# Mutations in a minibinder for superoxide reductase

The target is superoxide reductase from Oscillospiraceae.

Target sequence: MNSSKIKFYQCKGKSNLVYLQMHPGSVQNECENALEEAPSNAKGSAERHLPVITVTGNTAKVHISVQDHPMVDAHYIEWIFLETNHGGKLYWLSPGDKPEAEFCLSKGEKVTGADCFCNLHGLWRKEL

Starting binder sequence: MIEIEKNGTITFYKDKNTSKDIKDDSKEPDILVRLEIEDGKPKTYVNLNGKKYKLEGDKLVKQ

This is the structural model for those sequences.
């Protein structure tokens, strides 16, 4: 049974947009150059960026992170994404929010990872 | 497929491409979701086999 990892992309030379690809394939004409896989876990500290996942019953909680990430206008977590065997779940955050999200899991749904995007430090991914 | 929950959570399913707003019979469609902040507001765009949609409220609206 194959485990497919959700992939995130950016246009070459542009780090402020993120594309999420749900199925393997080619989507042309999004960039002047080809899409490239977004670097992950590259800038900032894991203590404030690496997602922490807690599953209790049929609720998955993702918190950013071991230490709370700032949530101010100039520096905040833009969104959290939960990866599961069914696909994934996205929650947008705003400055002032707690840096976390809770997701309901359906029957048979298993968490396989979580991701977040910091407006200054980019994509951070935790694989289970 | 794409569902929008009352709390704003957007759920993406790996199964075939059935959505309340979109009908597409492709077996393995190319699905690319663009996530960006525009004018301080989150924007979600979906490209399904080259057809482009924007999330407006709880609906995907063809561009």
């Amino acid at each position: 049974m194959n485990s497919s990892k959700i992939k995130f992309y950016q246009c070459k030379g542009k780090s402020n947009l993120v594309y999420l690809q749900m199925h393997p394939g080619s989507v042309q004409n999004e960039c002047e150059n080809a899409l490239e896989e977004a670097p992950s876990n590259a800038k900032g500290s894991a203590e404030r960026h690496l997602p922490v996942i807690t599953v209790t019953g049929n609720t998955a909680k993702v918190h950013i992170s071991v230490q709370d990430h700032p949530m101010v206008d100039a520096h905040y977590i833009e969104w959290i994404f939960l990866e599961t065997n069914h696909g994934g779940k996205l929650y947008w955050l705003s400055p002032g929010d707690k840096p976390e999200a809770e997701f309901c899991l359906s029957k048979g749904e298993k968490v396989t990872g979580a991701d977040c995007f910091c407006n200054l430090h980019g994509l951070w991914r935790k694989e289970l | 497929m794409i569902e929008i929950e009352k709390n704003g959570t957007i759920t993406f399913y790996k199964d075939k491409n059935t959505s309340k707003d979109i009908k597409d019979d492709s077996k393995e469609p190319d699905i690319l979701v663009r996530l960006e902040i525009e004018d301080g507001k989150p924007k979600t765009y979906v490209n399904l086999n080259g057809k482009k949609y924007k999330l407006e409220g709880d609906k995907l609206v063809k561009q």

All structures and binding outcomes here are computed predictions, not assay measurements.

Mutant 1. What E to K at binder position 3 does to predicted binding, relative to the starting design, is essentially nothing. Neither side chain makes steady contact with the target, so the reversed charge has no evident partner. The starting design remains the parent, the best design so far.

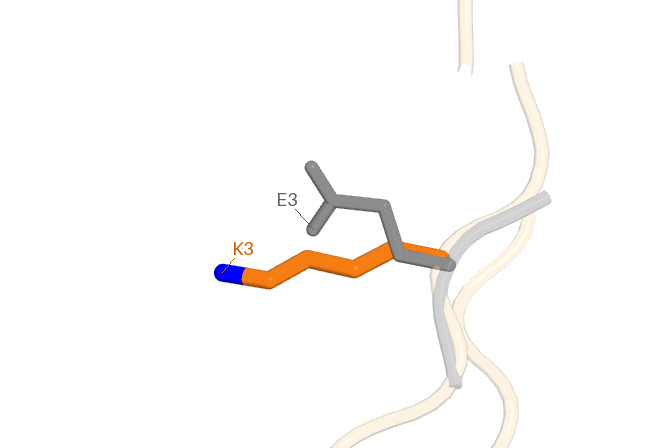
E to K at position 3, with the old side chain gray and the new one orange; target residues, blue in the close-ups, are too distant to be drawn here. In every panel, a dashed line is a polar contact in that particular model; the description keeps to bonds found in a majority of the models.

Mutant 2. The modeled complex suggests that T to I at position 44, with L to F at position 60, leaves binding about the same. Position 44, in strand 5, trades a hydrogen bond to target W92 for nonpolar packing on that residue, while position 60 stays clear of the target. Binder F12 adds packing and binder R34 gains a salt bridge with target E30, without net benefit. Neither mutation is kept.

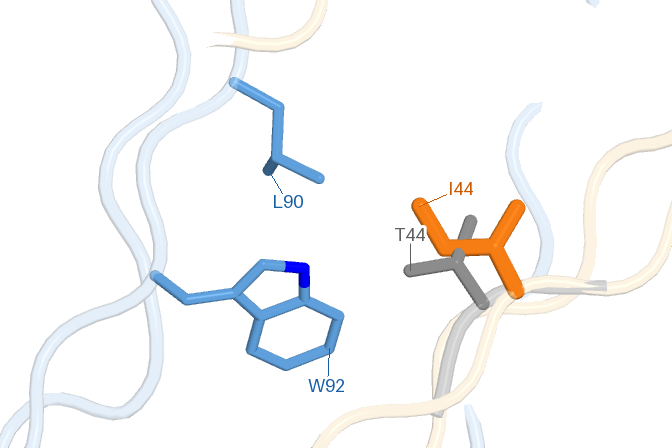
T to I at position 44, with target L90 and W92.

Mutant 3. With F to L at position 12 and V to L at position 33, predicted target engagement falls far below the parent's. No reliable complex emerges. In the parent, both residues pack on target L20, and binder F12 also covers target M22 and F81. A smaller side chain at one site and a larger one at the other may spoil this hydrophobic fit. The parent stands.

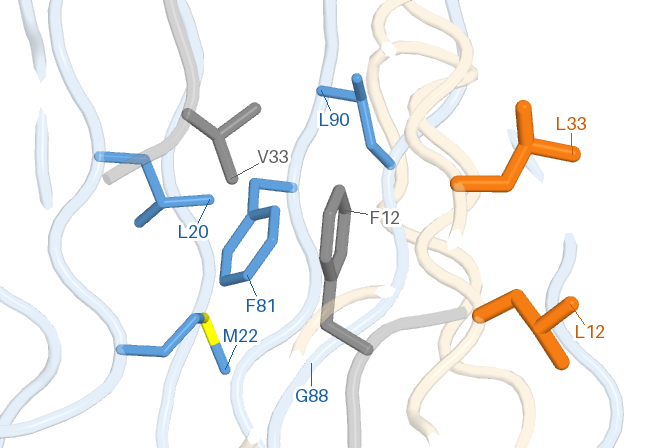
F to L at position 12 and V to L at position 33, laid onto the parent's pose, with target L20, M22, F81, G88 and L90.

Mutant 4. What I to V at position 10 and L to E at position 32 do to predicted binding is reduce it. The shorter binder V10 keeps its backbone hydrogen bond with target L90 but no longer packs there. Binder E32 still touches target Y19, but leaves target Q21, E30 and L35 for V27 and Q28, hydrogen bonding to the backbone of the latter. Lost nonpolar contact at either site could be responsible, and both mutations are dropped.

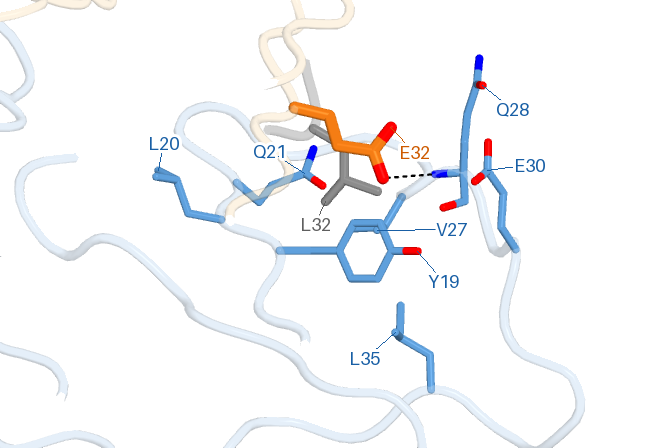
L to E at position 32, with target Y19, Q21, V27, Q28, E30 and L35.

Mutant 5. The model suggests that E to K at position 3, with K to T at position 14, tightens binding. Binder K3 again makes no steady contact. Binder T14 keeps the backbone pairing with target H86, adds a hydrogen bond to that backbone and packs on target M22, giving up the lysine's contacts with target H23 and G87. A short hydroxyl-bearing side chain may suit this loop, although T14 is not tested alone. Both mutations enter the parent.

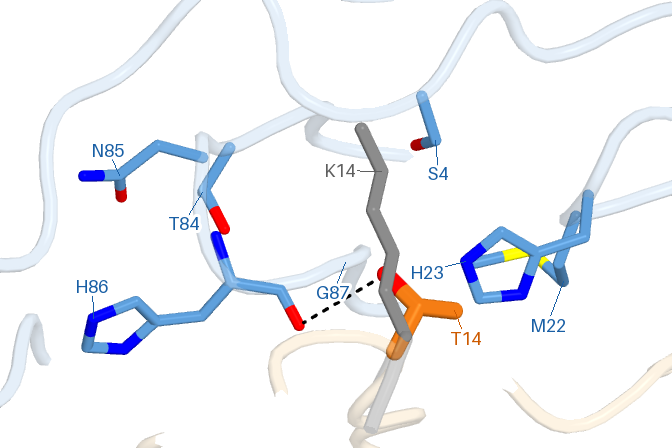
K to T at position 14, with target M22, H23, H86 and G87.

Mutant 6. For D to T at position 21, computed engagement improves on the parent's. Neither residue at this strand 3 site has a steady target contact, yet the pose shifts. Strand 1 replaces strand 2 against the target: binder I2 takes over the backbone pairing and packing with target L90 from binder I10, and binder M1 packs on target Y91. The effect appears indirect, and the contacts do not reveal how the mutation causes it. This mutant becomes the parent.

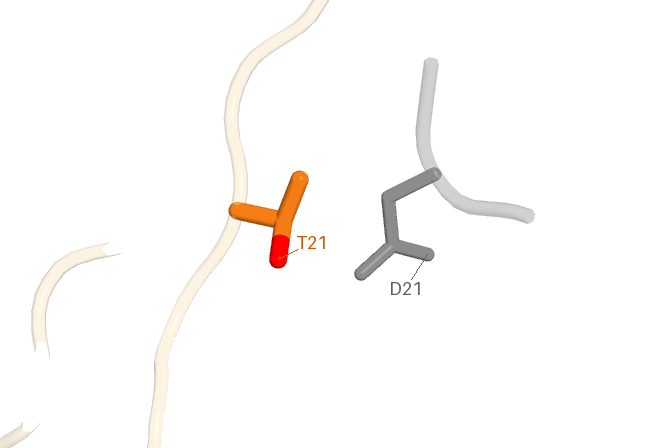
D to T at position 21, with the old binder laid onto the new pose and no target residue near enough to draw.

Mutant 7. What I to R at position 4 and K to R at position 43 do to predicted binding is reduce it sharply. Binder I4 packs on target M22 and pairs with the backbone of target G88, whereas R4 holds no steady contact. Position 43 only grazes target W92 either way. The pose shifts, returning binder I10 to target L90 in place of I2. A charge at a nonpolar site plausibly dislodges strand 1, though the mutations are not separated. Both are discarded.

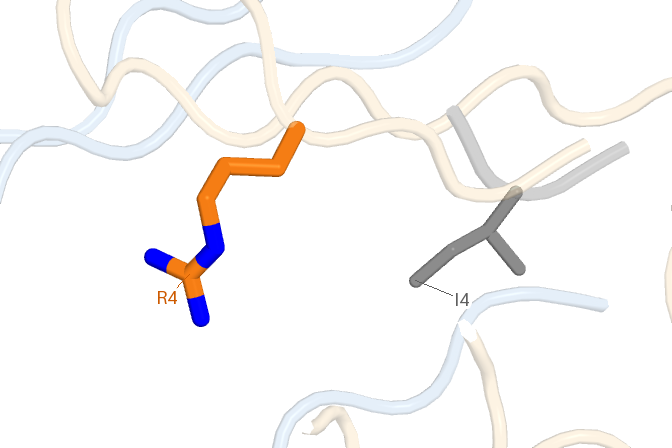
I to R at position 4, with the old binder laid onto the new pose and no target residue within drawing range.

Mutant 8. The modeled complex suggests that R to Y at position 34, with I to R at position 37, loosens binding. In strand 4, binder Y34 keeps target Y19, loses L17 and hydrogen bonds to target E30. Binder R37 still packs on target W92 and adds a salt bridge with target E78 and hydrogen bonds to Y76 and nearby backbone. Meanwhile binder T44 loses its hydrogen bond to target W92. The new polar contacts may not repay the cost of shedding water, and the parent is retained.

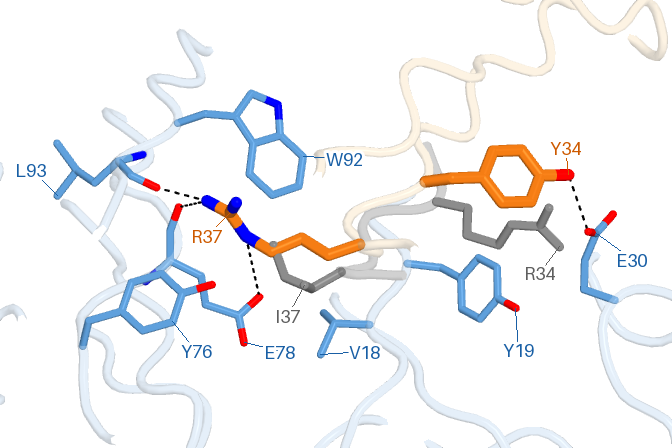
R to Y at position 34 and I to R at position 37, with target Y19, E30, Y76, E78, W92 and L93.

Mutant 9. Under L to I at position 35 and I to P at position 37, predicted engagement is greatly reduced. Binder I35 keeps its backbone pairing with target V18 and its packing on W79 and L90, but misses W92. Binder P37 leaves target E78 and W92 for N16, and the hydrogen bond from binder T44 disappears too. These losses converge on the target tryptophan, and proline is also poorly suited to a strand. Neither mutation is carried forward.

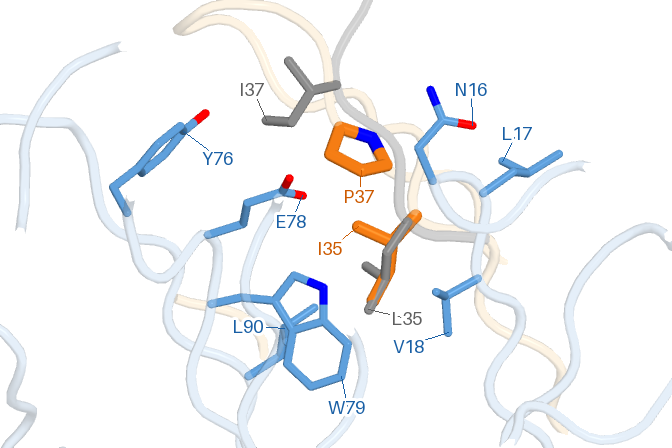
L to I at position 35 and I to P at position 37, with target N16, V18, E78, W79 and L90.

Mutant 10. What P to K at position 42 does to predicted binding is negligible. The lysine preserves the packing on target W92 and adds hydrogen bonds to target S94 and the backbone of L93. Such bonds from a flexible side chain may merely replace bonds to water. The parent keeps P42.

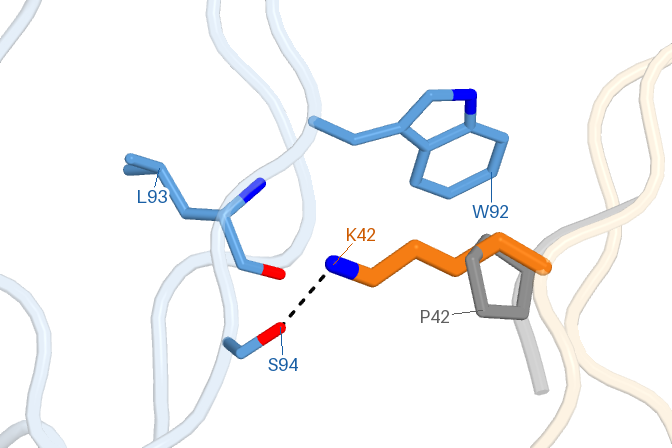
P to K at position 42, with target W92, L93 and S94.

Mutant 11. The model suggests that E to F at position 36, with K to L at position 43, weakens binding. Position 36 packs on target L17 before and after, and position 43 still only brushes target W92. The contacts do not explain the decline, and the parent is unchanged.

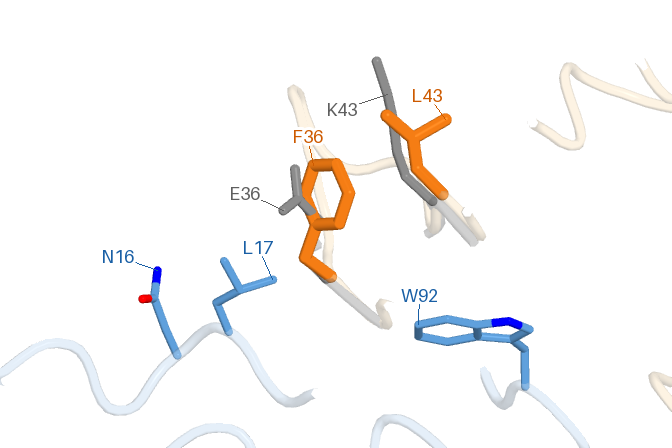
E to F at position 36 and K to L at position 43, with target N16, L17 and W92.

Mutant 12. For K to E at position 3 and P to K at position 42, computed engagement is comparable to the parent's. Binder K3 lies at the fringe of target G88 and K89, whereas E3 packs on K89 and forms a salt bridge with it. Binder K42 repeats its contacts from mutant 10. The charge pair brings no evident gain, perhaps because water competes for it, and neither mutation is adopted.

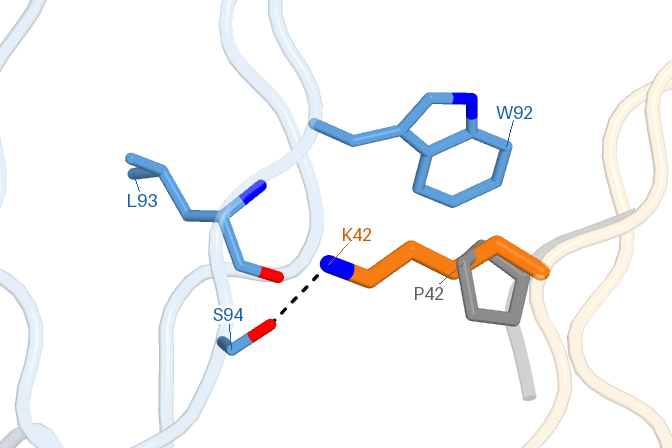
P to K at position 42, with target W92, L93 and S94.

Mutant 13. What P to E at position 29 and D to R at position 30 do to predicted binding is lower it greatly. Binder E29 retains the backbone hydrogen bond to target H23 and adds packing there, while position 30 only skims the adjoining target loop in both forms. The contacts give no clear cause, although losing proline may slacken the binder loop leading into strand 4. The parent stands.

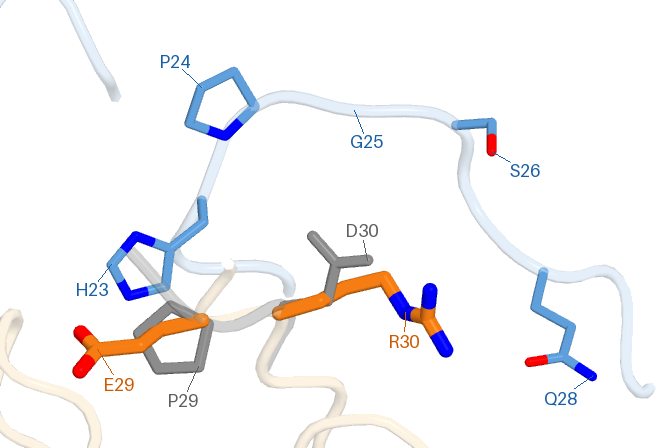
P to E at position 29 and D to R at position 30, with target H23, P24, G25, S26 and Q28.

Mutant 14. The modeling suggests that V to I at position 33, with L to G at position 35, severely weakens binding. The mutant has no dependable pose. In the parent, these positions pair with the backbones of target L20 and V18, and binder L35 packs on target W79, L90 and W92. Glycine removes that side chain and favors strands less, a likely cause, though I33 may contribute. Both mutations are set aside.

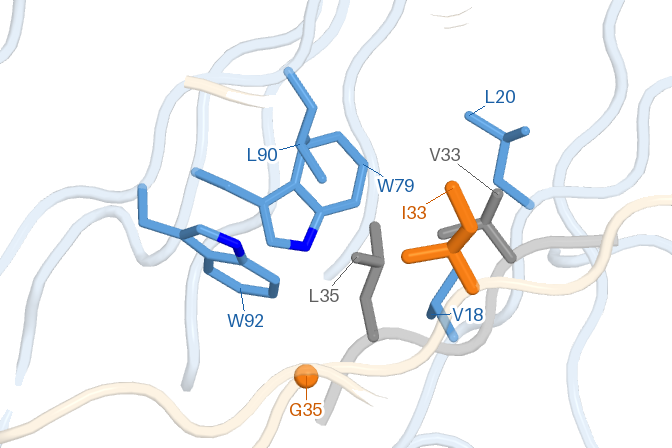
V to I at position 33 and L to G at position 35, with target V18, L20, W79, L90 and W92.

Mutant 15. With T to K at position 14 and K to S at position 20, predicted engagement improves over the parent's. In the present pose neither position holds a steady target contact, before or after, so the contacts leave the gain unexplained. Position 14, at the interface in mutant 5, thus returns to its original lysine. Both mutations pass into the parent.

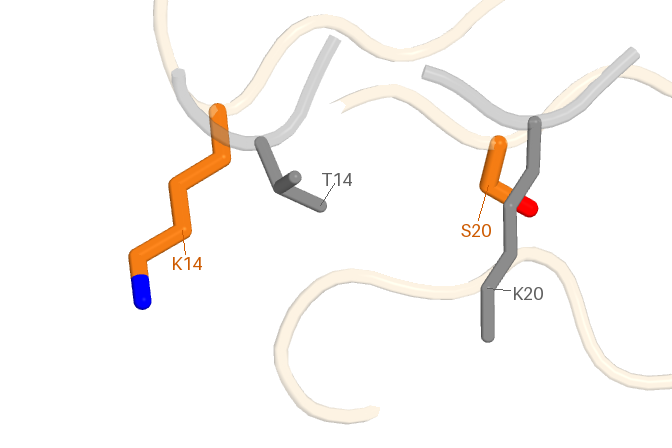
T to K at position 14 and K to S at position 20, with no target residue close enough to draw.

Mutant 16. What T to I at position 44 does to predicted binding, on its own, is reduce it. As in mutant 2, packing replaces the hydrogen bond to target W92, but here binder L35 and I37 also lose their packing on that residue, while binder I2 gains some. The cost seems to depend on the surroundings, since the same mutation was tolerated in the earlier pose alongside F60. The parent keeps T44.

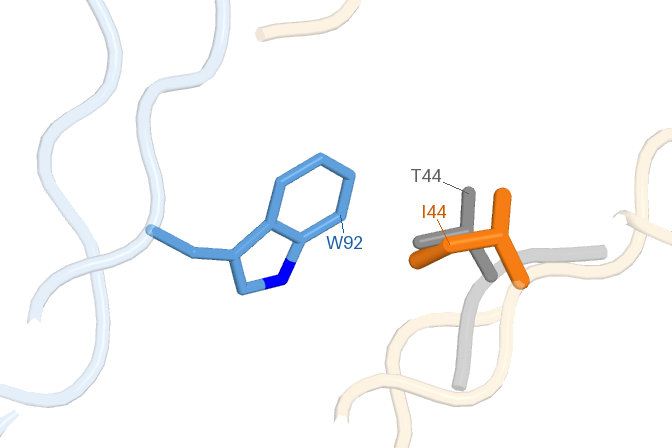
T to I at position 44, with target W92.

Mutant 17. The modeled complex suggests that L to V at position 35, with I to N at position 37, loosens binding greatly. Binder V35 keeps its backbone pairing and its packing on target W79, but falls short of L90 and W92. Binder N37 hydrogen bonds to target Y76 and E78, yet loses W92 and the backbone pairing with target N16. Polar contacts appear to be a poor exchange for covering this hydrophobic patch, and both mutations are rejected.

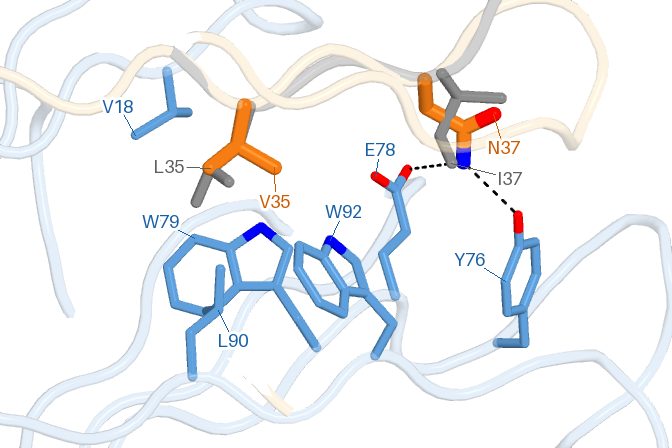
L to V at position 35 and I to N at position 37, with target V18, Y76, E78, W79, L90 and W92.

The best design overall is mutant 15, which has a confidently modeled interface and is predicted to bind far better than the starting design. It carries E to K at position 3, K to S at position 20 and D to T at position 21.

Final binder sequence: MIKIEKNGTITFYKDKNTSSTIKDDSKEPDILVRLEIEDGKPKTYVNLNGKKYKLEGDKLVKQ

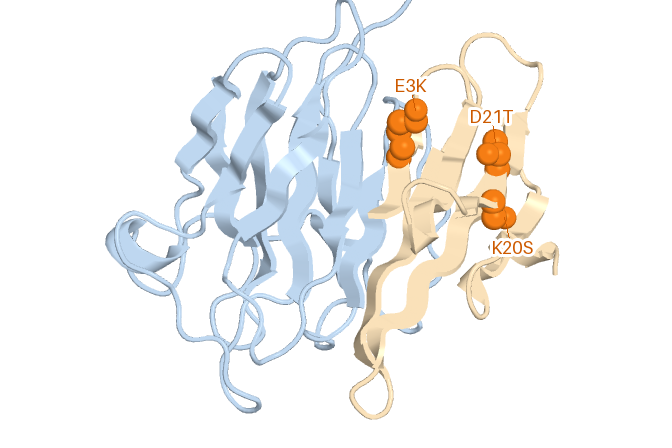
The final complex, with the target pale blue, the binder pale orange and the side chains that differ from the start as orange spheres.

The predictions favor a binder that pairs backbone with two target strands. Binder I2 and I4 pair with target L90 and G88, with binder K6 continuing to target H86. Binder I31, V33, L35 and I37 pair with target M22, L20, V18 and N16. Nonpolar side chains suit these strands: I2 on target L90, I4 and I31 on target M22, and L32 on target Y19.

Target W92 and its neighbors appear to want leucine at binder position 35, isoleucine at 37 and a small hydrogen-bonding threonine at 44, while position 42 accepts proline or lysine. Every mutant altering position 33, 35 or 37 fares worse in the models, though always with two mutations at once.

The predictions argue against shortening binder L35, putting glycine or proline in strand 4, introducing charge at positions 4, 32 or 37, or replacing the P29 and D30 pair. Added salt bridges and side-chain hydrogen bonds do not reliably help. Positions away from the target still deserve attention, since threonine at 21 improves predicted binding without any steady contact of its own.